# Side-chain swaps in a nanobody against a DUF4404 protein

The target is a DUF4404 domain-containing protein from Gammaproteobacteria.

Target sequence: MPKEKLQNSVTELKEHLESNEAVTSEDKVALQELTARLEMMMNGSTEHWEEGLMDELEKQVIQYEEAHPVIARVFNQIINTLNSMGL

Starting nanobody, numbered sequentially: QVQLQESGGGLVQPGGSLRLSCAASGSTSSIDRMGWYRQVPGKERELVATINIQGRTLFADSARGRFTISRGNAKNTVYLQMNNLKPEDTAVYYCWSRLENSDEPGTWGQGTQVTVSS

This is the structural model for those sequences.
């Protein structure tokens, strides 16, 4: 189920942001904002679906690929799930 | 476990075109994302373009509108068509790939030189 898979991935991302993985305070704030935008979209709030969100998610894969590959993997799964939902 | 082999680099005049190819071999069944980065000596490697298994692309601003990226799914090959090349596109171009569910960093090719000069 794409929606359930997406929720599981977002939950996993939040856990990684709050665990003992080392991310800067600035990165943590930016990722928390992005996570909140994803959660708004998942709750059926179409007003918050924005052009460019997919590009921002893809940039996170690139940003974290080398230093935090677990975070990059979770973002990649989010992107792929959204694509399967038609986005 | 995955190996990447680039080809298609070379010397071209400004305004010219090149097509880069990258073929993946080894344990390729779960390759999800492939793409191209470039590096000028003394600078950090920078994104040029990526494409995922579903065909979604991402381009750096410097490449948007001039470059296209495509993927031969059956052969685990990615192509970068570079048009209207400029001297600032001169760099070593690296192929990159990642597996869908891996917690390890992706794999890099050896690089291919692109030189845009009159």
């Amino acid at each position: 189920m794409p929606k359930e898979k997406l929720q599981n991935s977002v939950t996993e991302l939040k856990e990684h942001l709050e665990s003992n993985e080392a991310v800067t305070s600035e990165d943590k704030v930016a990722l928390q904002e992005l996570t909140a935008r994803l959660e708004m979209m998942m709750n059926g709030s179409t007003e918050h679906w924005e052009e460019g969100l997919m590009d921002e998610l893809e940039k996170q894969v690139i940003q974290y690929e080398e230093a935090h590959p677990v975070i990059a993997r979770v973002f990649n799964q989010i992107i792929n799930t959204l694509n399967s939902m038609g986005l | 476990q995955v190996q990447l082999q680039e080809s298609g680099g070379g010397l071209v005049q400004p305004g010219g075109s090149l097509r880069l190819s990258c073929a993946a071999s080894g344990s390729t069944s779960s390759i999800d994302r492939m793409g191209w980065y470039r590096q000028v000596p003394g600078k950090e490697r920078e994104l040029v373009a990526t494409i995922n298994i579903q065909g979604r692309t991402l381009f750096a601003d410097s490449a948007r509108g001039r470059f296209t990226i495509s993927r031969g799914n059956a052969k685990n090959t990615v192509y970068l068509q570079m048009n209207n090349l400029k001297p600032e596109d001169t760099a070593v171009y690296y192929c990159w790939s990642r597996l869908e569910n891996s917690d390890e960093p992706g794999t890099w090719g050896q690089g291919t030189q692109v030189t845009v000069s009159s």

All structures and binding outcomes here are computed predictions, not laboratory measurements.

## CDR3 and the neighbouring loops

Step 1. What does R98Y do in CDR3?

Prediction: It ranks better and becomes the parent sequence, the base for further swaps. The binder's Arg98 forms a salt bridge with target Glu65. Tyr98 instead lies against Val61, Glu65 and Asn76 and hydrogen-bonds to the Arg73 backbone. This broader fit probably outweighs losing the bridge and, elsewhere, contacts with target Ile62 and Pro69.

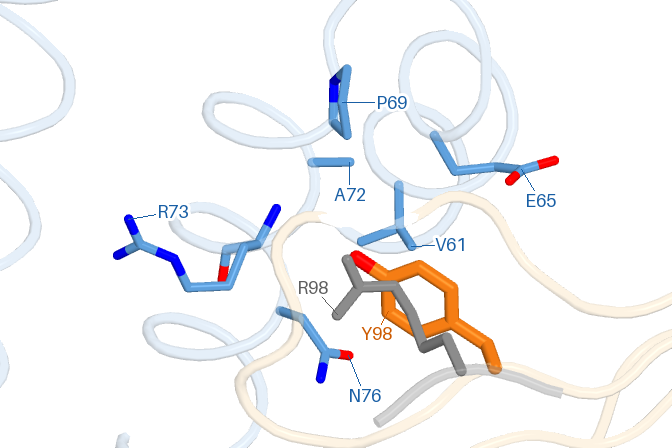
R98Y, with the old side chain gray, the new one orange and target residues, including Val61, Glu65, Arg73 and Asn76, blue. The close-ups each come from a single predicted structure, whose polar contacts are dashed; some don't hold up in repeat predictions, and the text doesn't count them.

Step 2. How does D32Y in CDR1 fare alongside Y98F?

Prediction: Computed binding goes down, so the parent sequence stays. Binder Tyr32 rests against target Asn76 without Asp32's hydrogen bond. Phe98, lacking a hydroxyl, loses the bond to the Arg73 backbone and shifts toward target Pro69 and Ala72. Either loss could be responsible.

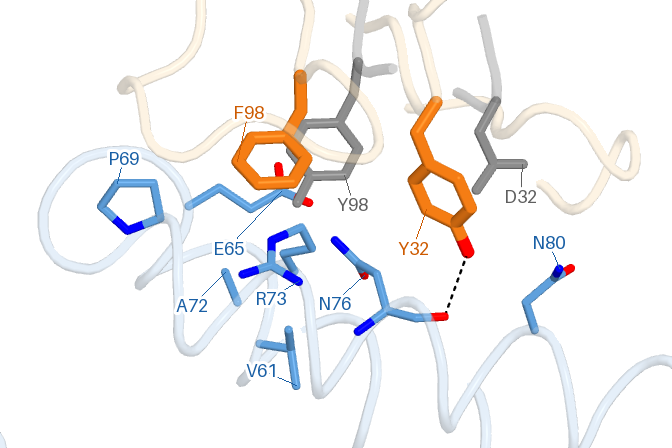
D32Y and Y98F near target Glu65, Pro69, Ala72, Arg73 and Asn76.

Step 3. What follows from R56Y in CDR2?

Prediction: The swap is tolerated, ranking about level, and is not kept. Binder Arg56 forms salt bridges with target Asp55 and Glu58. Tyr56 retains its packing against Met54 and Glu58 and hydrogen-bonds to Asp55, which may compensate for the missing charge.

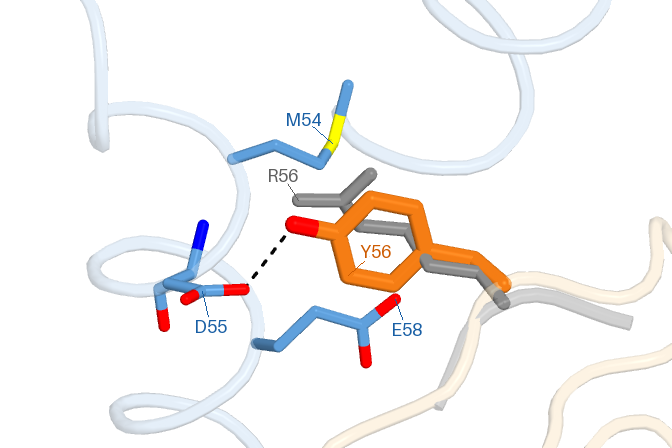
R56Y beside target Met54, Asp55 and Glu58.

Step 4. What about N101D with D103G in CDR3?

Prediction: The pair ranks far worse and is dropped. In the parent sequence, Asn101 hydrogen-bonds to target Gln77, while Asp103 touches Val70 and pairs with Arg73. The variant cannot be placed reliably on the target, so its contacts are unknown. Removing those polar links is a plausible cause.

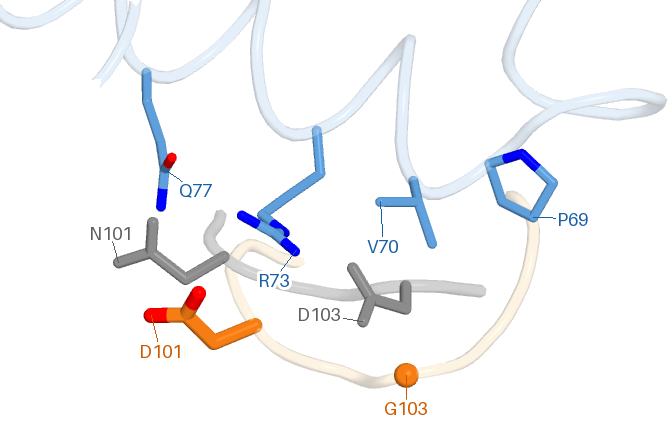
N101D and D103G laid onto the earlier design's pose, near target Val70, Arg73 and Gln77.

Step 5. How does D32Y behave with S102V in CDR3?

Prediction: Predicted affinity is much lower, and neither swap is kept. Binder Tyr32 trades Asp32's hydrogen bond to target Asn76 for one to Asn80, and lies against both. Ser102 only grazes target Pro69 and Arg73, and Val102 finds no lasting partner. Binder Arg33 also switches from Glu58 to Glu65. These shifts do not clearly explain so large a drop.

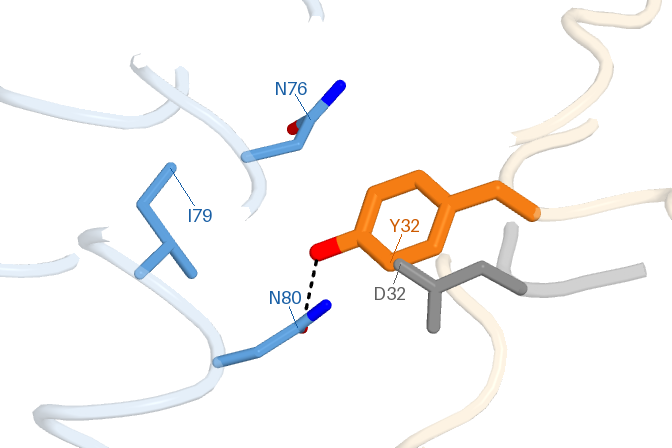
D32Y near target Asn76, Ile79 and Asn80.

## CDR2 and the target's acidic surface

Step 6. What happens with N52R and Q54F in CDR2?

Prediction: Together they are advantageous and give the new parent sequence. Binder Asn52 hardly reaches the target, whereas Arg52 lies along Glu58 and Ile79, forms a salt bridge with Glu58 and hydrogen-bonds to Asn76. Phe54 keeps Gln54's contact with target Asn83. Binder Arg33 leaves Glu58 and Asn76 for Glu65. Arginine's length and charge seem well suited here, though neither swap is tested alone.

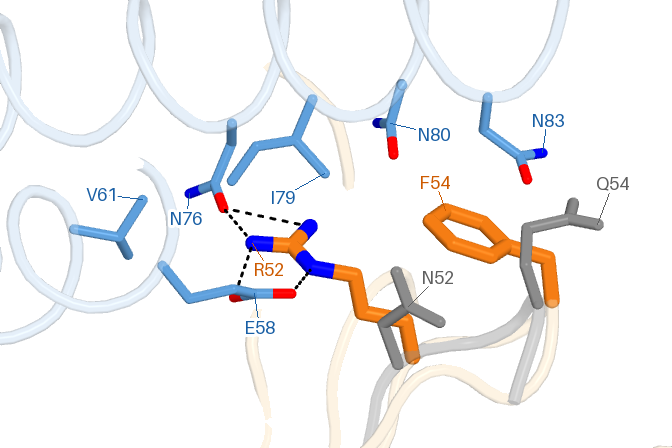
N52R and Q54F near target Glu58, Asn76, Ile79 and Asn83.

Step 7. Where do D32Q and R56M lead?

Prediction: The variant ranks worse and is set aside. Binder Asp32's hydrogen bond, now with target Asn80, fades to a faint touch from Gln32. Met56 lies against target Met54 and Glu58 but can neither keep Arg56's salt bridge to Asp55 nor replace it with a side-chain hydrogen bond. Both polar losses may contribute.

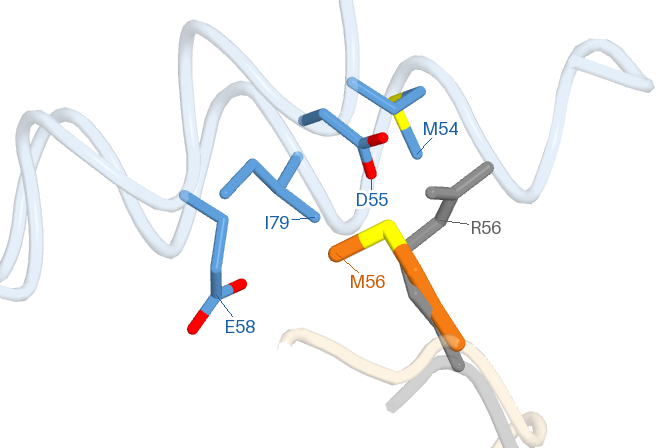
R56M near target Met54, Asp55 and Glu58.

Step 8. What is the effect of E100S with N101A in CDR3?

Prediction: They are strongly damaging, and the parent sequence stands. Neither Glu100 nor Ser100 of the binder holds a target contact. Ala101 loses Asn101's hydrogen bond to target Gln77 and merely brushes Arg73. That bond is the likelier explanation, although position 100 could affect the loop's shape.

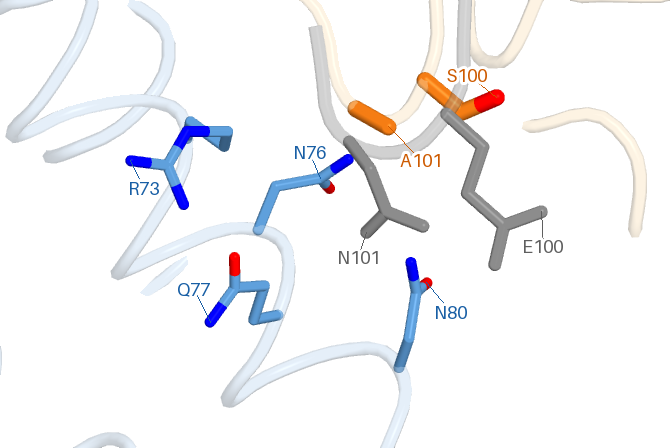
E100S and N101A near target Arg73, Asn76, Gln77 and Asn80.

Step 9. How do L58Y in CDR2 and W96F in CDR3 compare?

Prediction: Computed binding goes up, and both enter the parent sequence. Binder Leu58 contacts target Glu58 and Ile62, while Tyr58 also covers Asp55 and Lys59. Phe96 keeps little of Trp96's contact with target Glu65, but binder Tyr37 now lies against that residue. Binder Arg33 and Arg45 gain salt bridges to target Glu58 and Glu66, respectively. Wider coverage may explain the gain, but the two swaps share the credit.

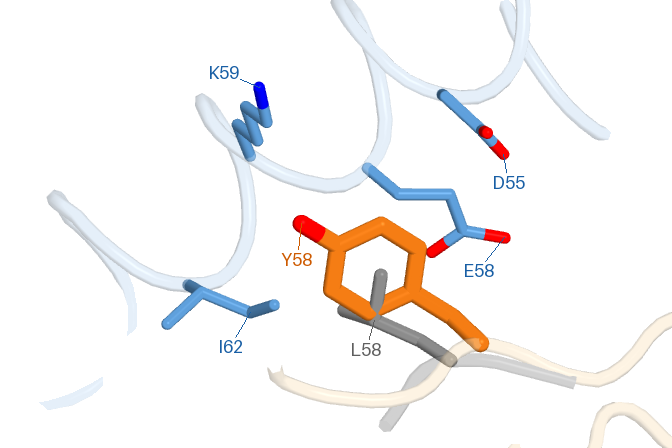
L58Y against target Asp55, Glu58, Lys59 and Ile62.

## Around target Ile62, Glu65 and Arg73

Step 10. What does S102N change in CDR3?

Prediction: Predicted affinity is lower, so Ser102 stays. This binder serine skims target Pro69 and Arg73, and Asn102 skims only Arg73. Such slight contacts do not account for the result; the loop itself may prefer serine.

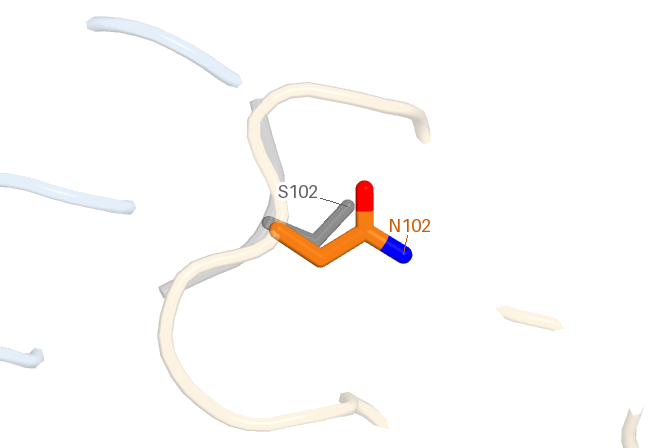
S102N, with no target residue close enough to be drawn.

Step 11. What comes of Y58T with P105L in CDR3?

Prediction: The combination ranks far worse and is discarded. It removes binder Tyr58's broad contact around target Ile62 and replaces Pro105, which rests against target Pro69. No dependable bound arrangement emerges. Lost ring surface or the loss of proline's rigidity could each be the cause.

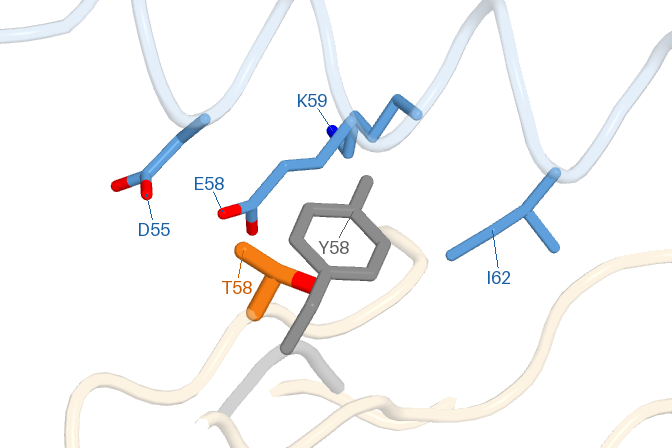
Y58T near target Asp55, Glu58, Lys59 and Ile62.

Step 12. How does F96K fare?

Prediction: It is damaging and is not adopted. Binder Lys96 forms a salt bridge with target Glu65, which Phe96 scarcely meets. However, binder Tyr37 stops packing against Glu65, Arg33 loses Glu58 and Asp32 loses Asn80. Since Arg33 already pairs with Glu65 in the parent sequence, another positive charge may disturb more than it adds.

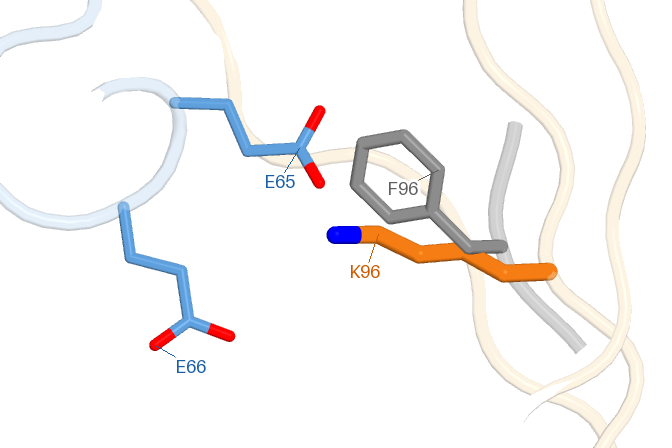
F96K near target Glu65 and Glu66.

Step 13. What results from R52M and F54Q?

Prediction: Computed binding goes down sharply, leaving the parent sequence unchanged. The model finds no trustworthy placement. Methionine cannot supply binder Arg52's salt bridge to target Glu58 or its hydrogen bond to Asn76, and glutamine removes the ring lying against Asn80 and Asn83. Earlier designs dock with Gln54, which points toward position 52 without isolating it.

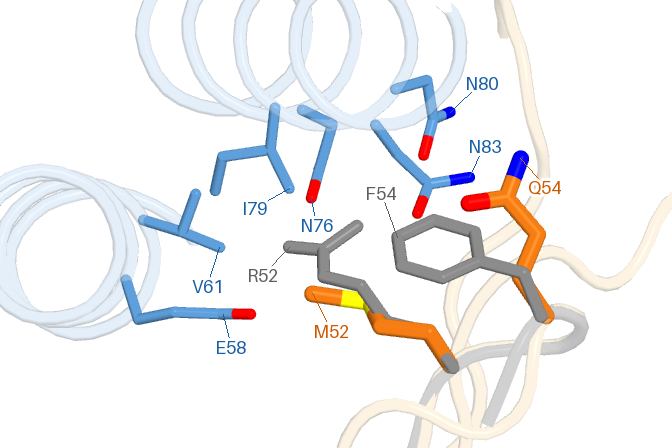
R52M and F54Q laid onto the earlier design's pose, near target Glu58, Asn76, Ile79 and Asn83.

Step 14. What does D103W do?

Prediction: It ranks far worse, so Asp103 remains. Binder Trp103 leans on target Arg73 but gives up the aspartate's salt bridge there and its contact with Val70. Binder Asn101 also loses its bond to Gln77. A small acidic side chain appears to secure this loop in a way that bulk cannot.

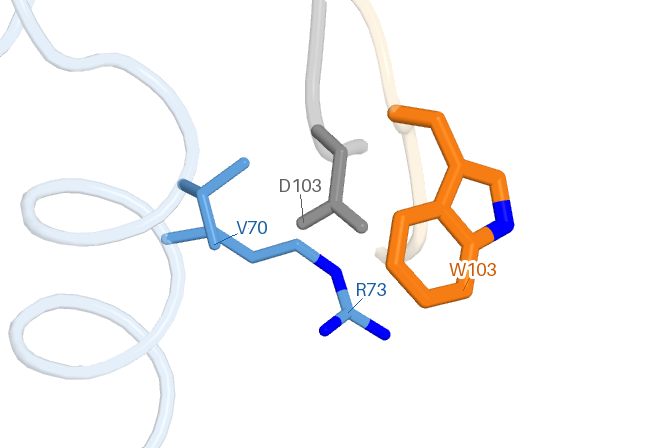
D103W near target Val70 and Arg73.

## The helix around target Asp55 and Glu58

Step 15. How does Y58S compare with the parent sequence?

Prediction: Predicted affinity is much lower, and the swap is rejected. Binder Tyr58 spans target Asp55, Glu58, Lys59 and Ile62, while Ser58 only just reaches Glu58 and Ile62. Both have a hydroxyl, so the ring's size and reach probably make the difference.

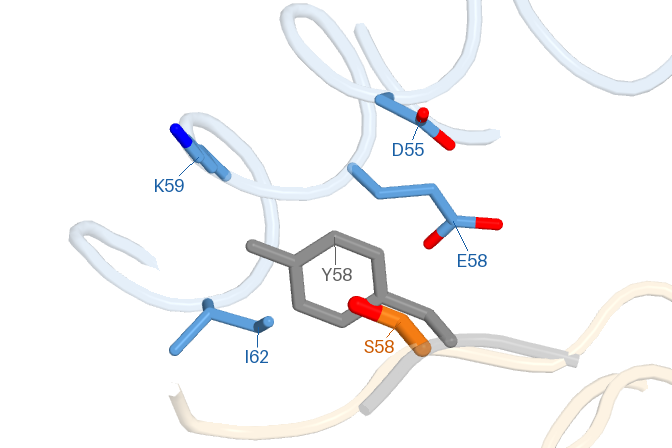
Y58S near target Asp55, Glu58, Lys59 and Ile62.

Step 16. What does R56Y do in this parent sequence?

Prediction: The ranking is about unchanged, and Arg56 is retained. Here that binder arginine touches target Met54 and hydrogen-bonds to the Leu87 backbone. Tyr56 lies against Met54 and Glu58, bonding to Asp55 and the Met54 backbone. As in step 3, this looks like an even exchange.

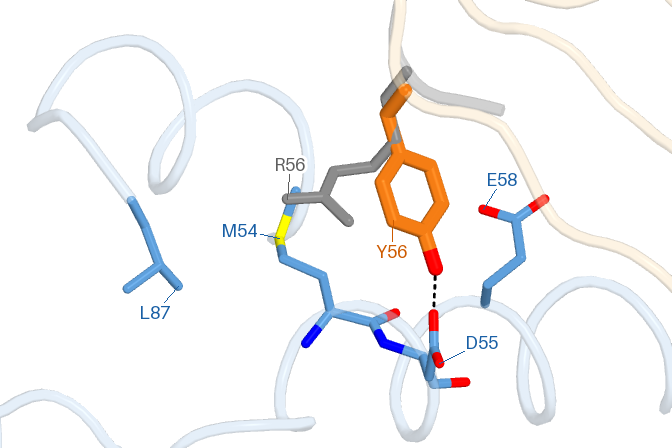
R56Y near target Met54, Asp55, Glu58 and Leu87.

Step 17. What happens with Y58N?

Prediction: It is strongly damaging, so Tyr58 stays. Binder Asn58 replaces the ring's broad contact with glancing touches on target Glu58 and Ile62, and Arg33 loses its salt bridge to Glu58. Like serine, asparagine seems too small and polar to cover this patch.

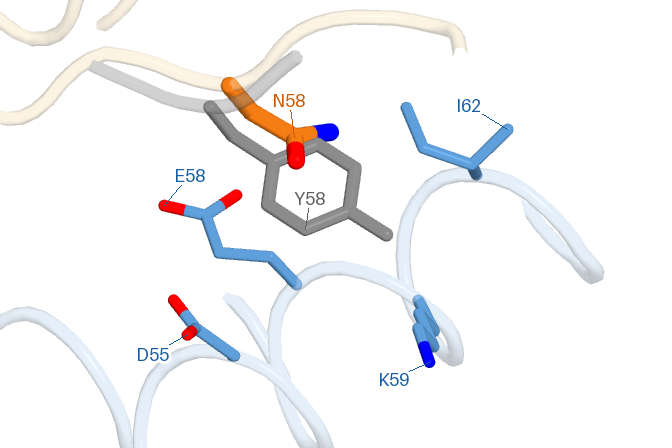
Y58N near target Asp55, Glu58, Lys59 and Ile62.

## What the target wants from a binder

The best design comes from step 9 and carries N52R, Q54F, L58Y, W96F and R98Y. It ranks far better than the start, with a confidently predicted interface.

Final sequence: QVQLQESGGGLVQPGGSLRLSCAASGSTSSIDRMGWYRQVPGKERELVATIRIFGRTYFADSARGRFTISRGNAKNTVYLQMNNLKPEDTAVYYCFSYLENSDEPGTWGQGTQVTVSS

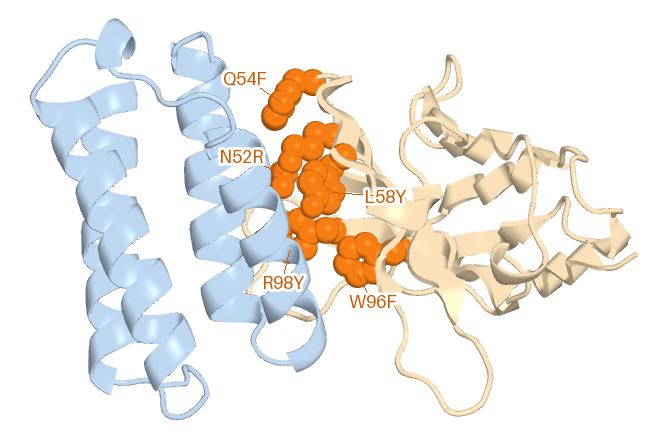
The whole final complex, with the target pale blue, the binder pale orange and side chains that differ from the start as orange spheres.

The predictions favor aromatic coverage of the target's helices. Binder Tyr58 spans the patch from Asp55 to Ile62, and Tyr98, now lying against Asn76, outranks arginine. Phe54, against Asn80 and Asn83, and Phe96 belong to favorable pairs, but their individual value is unresolved.

They also favor well-placed charges and hydrogen bonds. Binder Arg52 and Arg33 meet target Glu58, Arg33 also meets Glu65, and framework Arg45 meets Glu66. Binder Asp103 pairs with target Arg73, while Asn101 and Asp32 bond to Gln77 and Asn80. Position 56 accepts arginine or tyrosine, both able to pack and donate hydrogen bonds.

The predictions argue against small polar residues at binder position 58, lysine at 96, asparagine at 102 and tryptophan at 103. Replacing Asp32, Arg52, Asn101 or Pro105 also looks risky, although that evidence comes only from paired swaps.